# A nanobody's CDR loops against a Planctomycetota protein

The target was a Planctomycetota protein, or possibly one domain of it, annotated as "Signal peptide prediction".

Target sequence: MRIIRYLWASPYTALGCLVGATALATGGSGKLVDGVWEFHGGAAVRFLNRLPLPNVAAITLGHSVIGRTAQALEDTRSHERVHVRQFERWGFFMGPAYLGCSVVLWLRGRDYYRDNPFEREAYAKQ

Starting nanobody, numbered sequentially along the chain: QVQLVETGGGLVQPGGSLKLSCAASGSISYDSRMGWYRQAPGKQRELVATMIGDRVIESEDSVKGRFTISRDNAKNTVYLQMNSLKPEDTAVYYCNALVYGMPSQNYWGQGTQVTVSS

Co-folded model of the target and the binder:
Amino acid sequence: MRIIRYLWASPYTALGCLVGATALATGGSGKLVDGVWEFHGGAAVRFLNRLPLPNVAAITLGHSVIGRTAQALEDTRSHERVHVRQFERWGFFMGPAYLGCSVVLWLRGRDYYRDNPFEREAYAKQ
Amino acid sequence: QVQLVETGGGLVQPGGSLKLSCAASGSISYDSRMGWYRQAPGKQRELVATMIGDRVIESEDSVKGRFTISRDNAKNTVYLQMNSLKPEDTAVYYCNALVYGMPSQNYWGQGTQVTVSS
């Protein structure tokens, strides 16, 4: 049931939509694309600049995607949709699971970002 | 983290050829989107060609048949073979890498000048 998947991912979707609302209030844009809210521009750019990685183009938060530009959203869409499905499966636990995998990889001397199982799945299914 | 360095630009006569190289430093997976853009004087930057992994995803119509994008994942390098060059191809050519992830990251090189002139 689609509504159950939305509810399970809703803490992250709420954060994404909050960022999206600030984007809309500050000159950005938002659009519903295949059941996922995509936001770009405005304050969303400042949000992306605050993330601990440089040059952020887009990030998935539940059933929302925050992008720097409309082109970034388009260029990342199929990859980010795999992440949306991951949020549907893991719900509230998506953040801890992703970060936990990255910590384990880092401790093992591996690439904590590229080798993360969530990213490997997204690359395989995009 | 990731730095892109373009090489291979220069001055060529119409009908000539150039091969651009873009070496990536840092961690780029072979499934990242890499590509070439160009910006002619007084114009906006435009797409030339992109690929994900070893598949070409998009190539601008005016360069189809003349320009070929390829990559060597062992060297973290993407190439643009430019044949049958025309004066209209004169521009600064930029390398781009879109590294997918959570979050996805977008990197640009400094550009290399290509001038096609008699």

All structures and binding changes here were computed, and none was measured in the lab.

## Where CDR3 meets the helices and the P54 loop

Round 1 tried Y100->F in the binder's CDR3. Y100 lay against the target's T76, H79, Y123 and Q126 and hydrogen bonded to the backbone of D75. The predicted outcome was no real change in binding. Phenylalanine kept the packing and a backbone bond to Y123, so the lost bond to D75 apparently mattered little. The starting design remained the template.

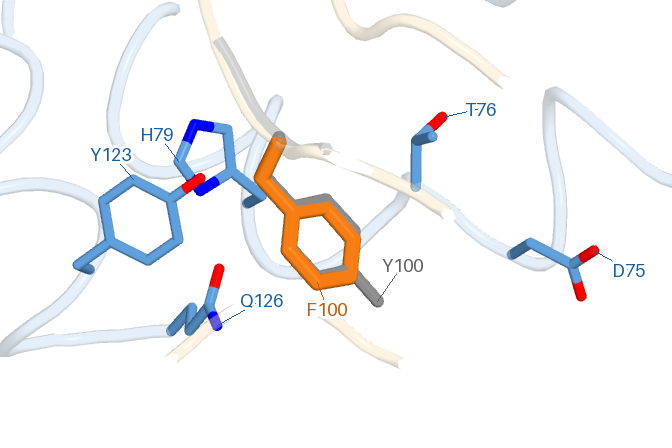
Y100->F beside target D75, T76, H79 and Y123, with the old side chain gray, the new one orange and target residues blue. Throughout, dashed lines are the polar contacts of just the one model drawn; some don't hold up in repeat predictions, and the text doesn't count them.

In round 2, L98->F replaced a CDR3 leucine resting on the target's helical D75 and T76. With this mutation, predicted binding went down, and it was not kept. The model could not place the variant reliably, so any explanation is tentative, but a rigid ring may have been too bulky there.

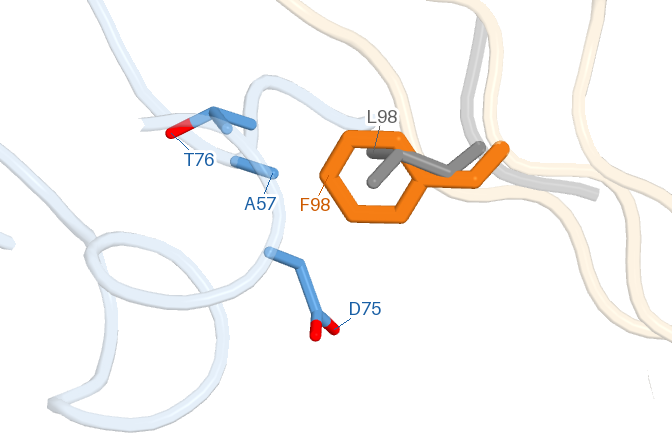
L98->F with target A57, D75 and T76.

Round 3 made Q105->L, at a CDR3 residue that touched the target's N55 and hydrogen bonded to the backbone of P54. Modelled binding was preserved. Leucine settled against target L53, V56 and Y113, and the binder's V99 gained a backbone bond to Y113. The new hydrophobic packing seemingly offset the lost polar contact, and the template stayed as it was.

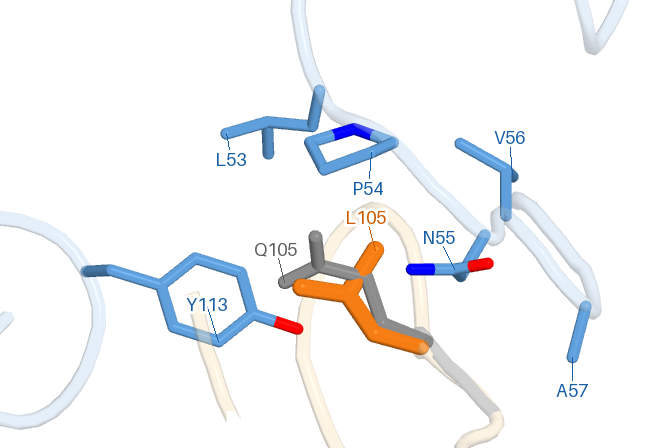
Q105->L among target L53, P54, N55, V56 and Y113.

Round 4 paired Q105->L with Y100->R, changing both the glutamine beside the target's P54 and the ring lying on H79 and Y123. The variant reduced predicted binding and was set aside. L105 packed as in round 3, but arginine gave up the packing on target Y123 and Q126 and the bond to D75, while the binder's L98, M102 and Y107 also lost contacts. Since Q105->L alone had been neutral, arginine was the likelier cause, perhaps because it covered this surface less well than a ring.

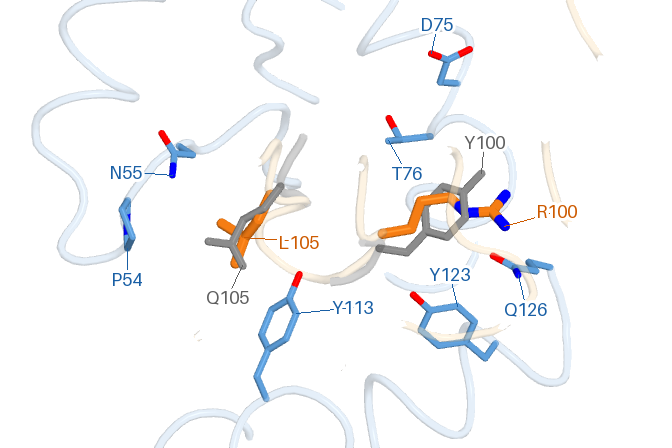
Y100->R and Q105->L with target P54, N55, D75, Y113 and Y123.

## The CDR3 tip and its flanks

Round 5 combined M102->L and N106->E. M102 sat among the target's I59, T60, H83, F87 and Y98, while N106 touched A57 and paired backbone to backbone with N55. Together the mutations made for a better predicted binder, which became the template.

L102 kept the same neighbors and added a backbone bond to target Y98. E106 still paired with N55 but brought a negative charge near D75, and the binder's Y100 lost its bond to D75. Leucine, being less flexible than methionine, may have suited the largely hydrophobic pocket, though neither mutation was tested alone.

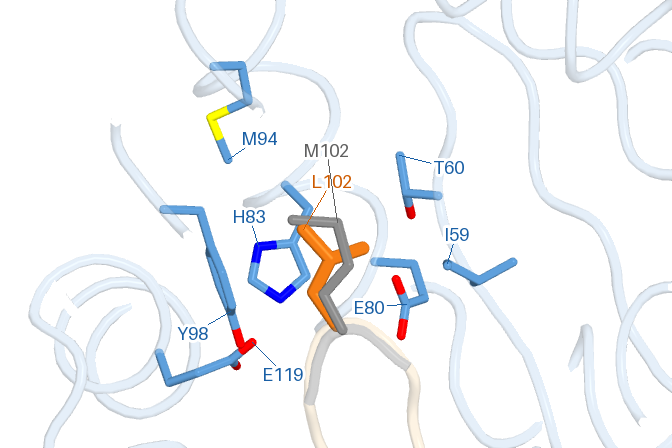
M102->L surrounded by target I59, T60, H83, Y98 and E119.

Round 6 tried L98->I, next to the target's D75 and T76, with Y107->D, where the tyrosine leaned on N55. The outcome was no real change in computed binding, so neither was adopted. Isoleucine kept leucine's contacts and aspartate hydrogen bonded to N55. Elsewhere, the binder's Y37 and Y100 gained bonds to target D75, while its S29 lost touch with R114. Extra hydrogen bonds did not guarantee a gain, perhaps because exposed polar groups bond just as readily to water.

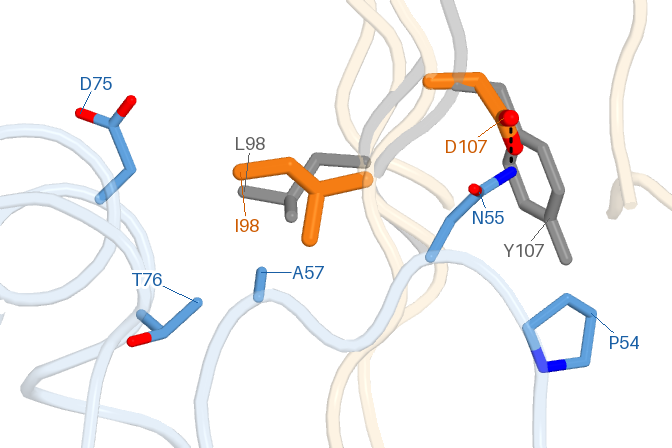
L98->I and Y107->D with target N55, D75 and T76.

## CDR1 beside R114

Round 7 moved to CDR1 with S29->N, where the serine touched R114 in a target loop. Predicted binding stayed put, as did the template. Asparagine also touched only R114, so one small polar residue seemed as good as the other.

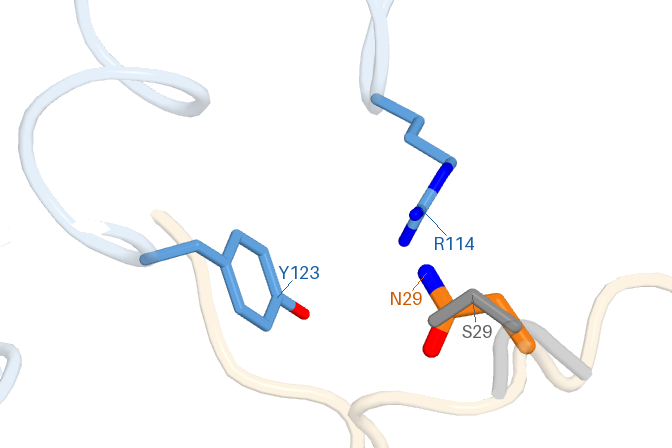
S29->N near target R114 and Y123.

## The strand at A57 and A58, and nearby contacts

Round 8 brought in P103->R, S104->M and E106->L. P103 lay on the target's L53, V56 and I59, and E106 paired with the backbone of N55. Between them, S104 paired with the backbone of strand residues A57 and A58 and hydrogen bonded to E80. Modelled binding was greatly diminished, and the variant was dropped. No dependable structure emerged. A charge on a hydrophobic patch and a longer side chain at 104 were both plausible causes, but could not be separated.

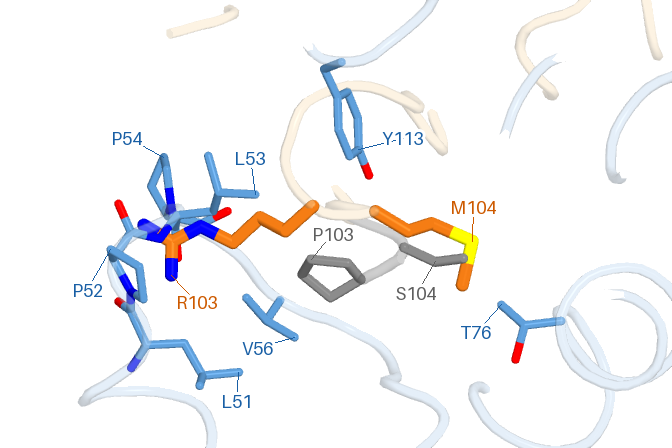
P103->R and S104->M, laid onto the template's pose, with target L53, V56, T76 and Y113.

Round 9 tested S104->F alone, replacing the serine held between the target's strand and E80. This sharply reduced predicted binding relative to the template, which was retained. The variant's placement was uncertain, but here a single mutation was enough to account for the loss. Phenylalanine cannot hydrogen bond through its side chain, and its bulk probably pushed CDR3 off the strand.

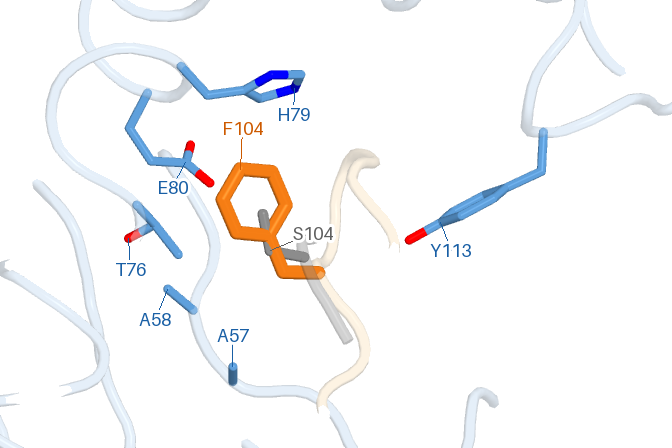
S104->F with target A57, A58, T76, H79 and E80.

Round 10 combined R33->L, Y100->R and S104->N. R33, in CDR1, formed a salt bridge with the target's D75, Y100 lay on T76, H79 and Y123, and S104 bonded to E80. The trio made for a much worse predicted binder and went no further. With no trustworthy complex to inspect, blame could not be assigned, although removing a salt bridge, a ring and the small serine together may have left too few anchors.

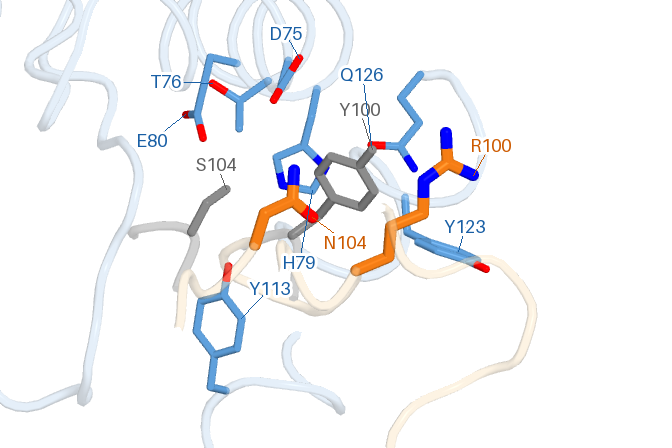
Y100->R and S104->N with target D75, H79, E80 and Y123.

## The surface from D75 to Y123 and the adjoining pocket

Round 11 made Y100->W, at the ring resting on the target's T76, H79 and Y123. The predicted outcome was a gain in binding, and this design became the template. Tryptophan kept those contacts and restored a hydrogen bond to the backbone of D75. That bond had seemed to count for little in rounds 1 and 6, so the broader ring may have contributed by covering the helical surface more fully.

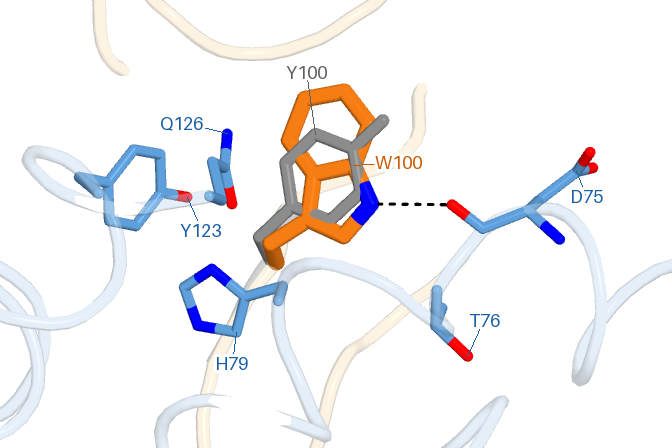
Y100->W against target D75, T76, H79 and Y123.

Round 12 tried R33->L with L102->F. R33 held the salt bridge to the target's D75, and L102 packed among T60, H83, F87 and Y98. When both were changed, computed binding went down, so the template kept its residues.

L33 still touched D75 but could not balance its charge, and the binder's E58 now lay near the target's acidic E74 and D75, although E106 had moved clear. F102 traded T60 for I59 and lost the backbone bond to Y98. Either poorer charge matching or an awkward fit in the pocket could explain the decline.

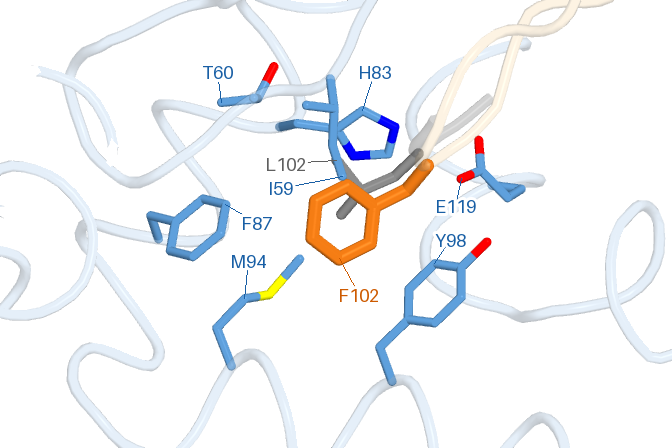
L102->F among target I59, T60, H83, F87 and Y98.

## The middle of CDR3 and the target's loops

Round 13 introduced V99->I, G101->D and S104->N. V99 only grazed the target's Y113 and Y123, G101 made a backbone bond to H79, and S104 sat against the strand, T76 and E80. Predicted binding was severely diminished, and all were discarded. The model found no convincing arrangement. Asparagine may have been too large at 104 despite being polar, and replacing glycine could also have strained the loop.

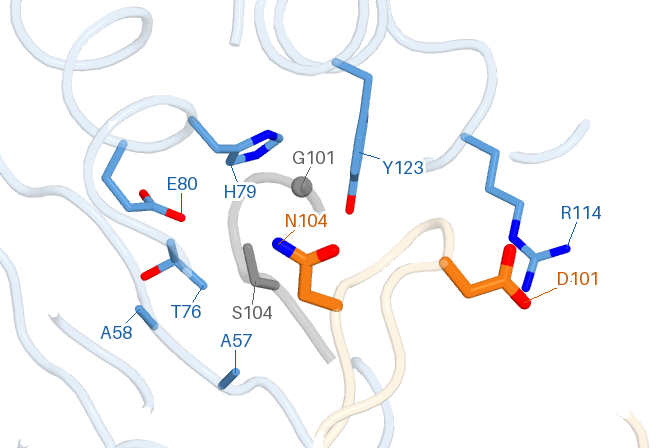
G101->D and S104->N with target A57, A58, H79 and E80.

Round 14 joined S104->Y to Q105->M, altering the serine bonded to the target's E80 and the glutamine beside P54 and N55. This variant greatly reduced modelled binding and was rejected. Its position on the target was unresolved. Because position 105 had tolerated leucine, while phenylalanine alone had been costly at 104, the tyrosine was the stronger suspect.

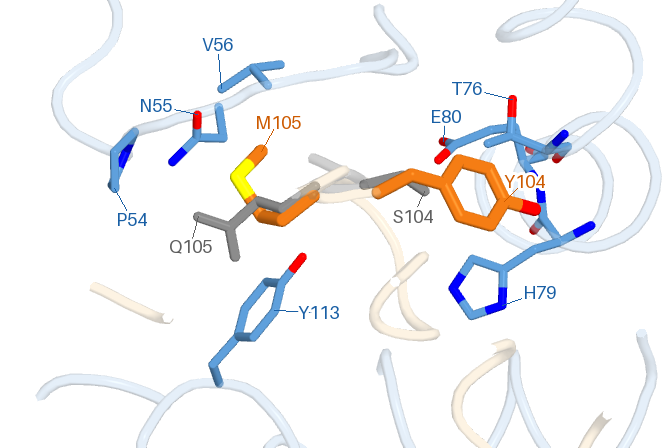
S104->Y and Q105->M, laid onto the template's pose, with target P54, N55, T76 and E80.

Round 15 combined W100->Y, at the ring on the target's T76, H79 and Y123, with S104->P, at the serine paired with A57 and A58. These made for a far worse predicted binder, leaving the template unchanged. No reliable binding mode was found. Returning to tyrosine presumably gave back the round 11 gain, but earlier templates had docked with it. Proline was more likely the main cause, since it lacks both serine's hydroxyl and the backbone NH used in strand pairing.

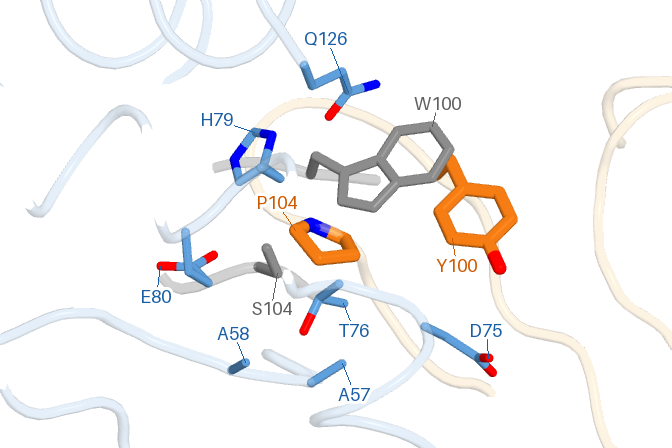
W100->Y and S104->P with target A57, A58, D75, H79 and E80.

Round 16 made S29->Y, P103->V and Q105->L. S29 touched the target's R114, P103 lay on L53, V56 and I59, and Q105 met P54 and N55. The outcome was a gain in predicted binding, and all three were carried forward.

Y29 reached further than serine or asparagine had, packing on target D111, Y113 and R114 and hydrogen bonding to D111. V103 kept proline's contacts, and L105 joined it on L53 and V56 while also touching Y113. The binder's L102 gained backbone bonds to target T60 and H83. Wider CDR1 coverage and a better seated CDR3 may both have helped, but no single mutation could be credited, and Q105->L alone had been neutral in the starting design.

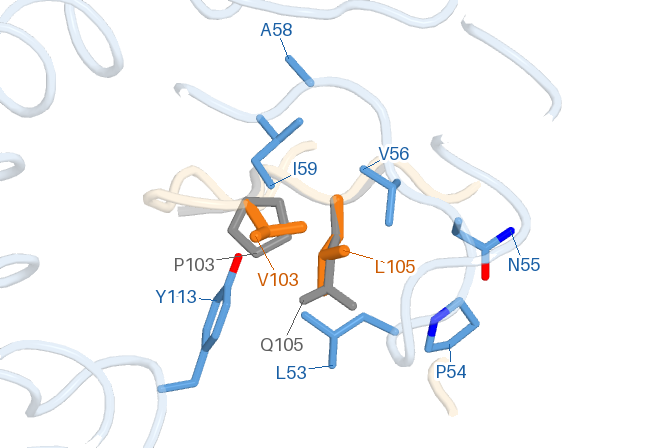
P103->V and Q105->L with target L53, P54, V56, I59 and Y113.

## What this target wants from a binder

The round 16 design was the best overall, with a confidently modelled interface and far better predicted binding than the start. It carried S29->Y, Y100->W, M102->L, P103->V, Q105->L and N106->E.

Final sequence: QVQLVETGGGLVQPGGSLKLSCAASGSIYYDSRMGWYRQAPGKQRELVATMIGDRVIESEDSVKGRFTISRDNAKNTVYLQMNSLKPEDTAVYYCNALVWGLVSLEYWGQGTQVTVSS

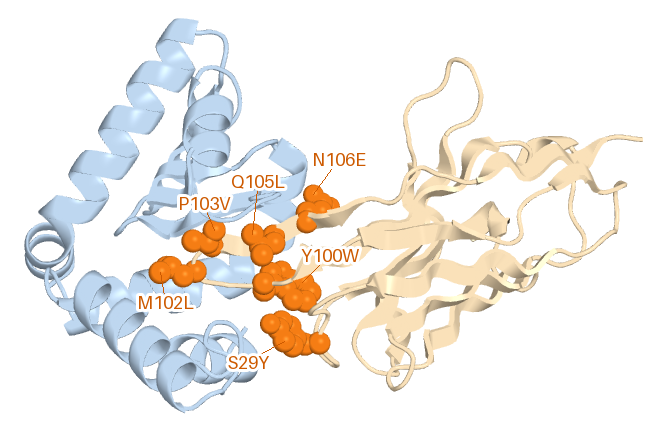
The final complex, with the target pale blue, the binder pale orange and side chains that differ from the start as orange spheres.

The predictions favored a CDR3 that paired its backbone with the target's N55, A57 and A58, with serine at binder position 104 bonding to E80. Every variant that replaced this serine fared far worse, although only phenylalanine was tested alone.

They also favored an aromatic ring at binder position 100, preferably tryptophan, over the target's T76, H79 and Y123. The best design placed moderately sized aliphatic residues at 98, 102, 103 and 105, with L102 in the pocket by target H83, F87 and Y98, and V103 and L105 on the patch around L53 and V56. It retained G101 against target H79. In CDR1, R33 paired with the target's D75, D31 paired with R114, and Y29 reached D111 and Y113.

The predictions argued most clearly against bulk at binder position 104 and phenylalanine at 98. Proline at 104, arginine at 100 or 103, aspartate at 101, phenylalanine at 102 and the loss of R33 also looked unfavorable, with the caution that each was seen only alongside other mutations.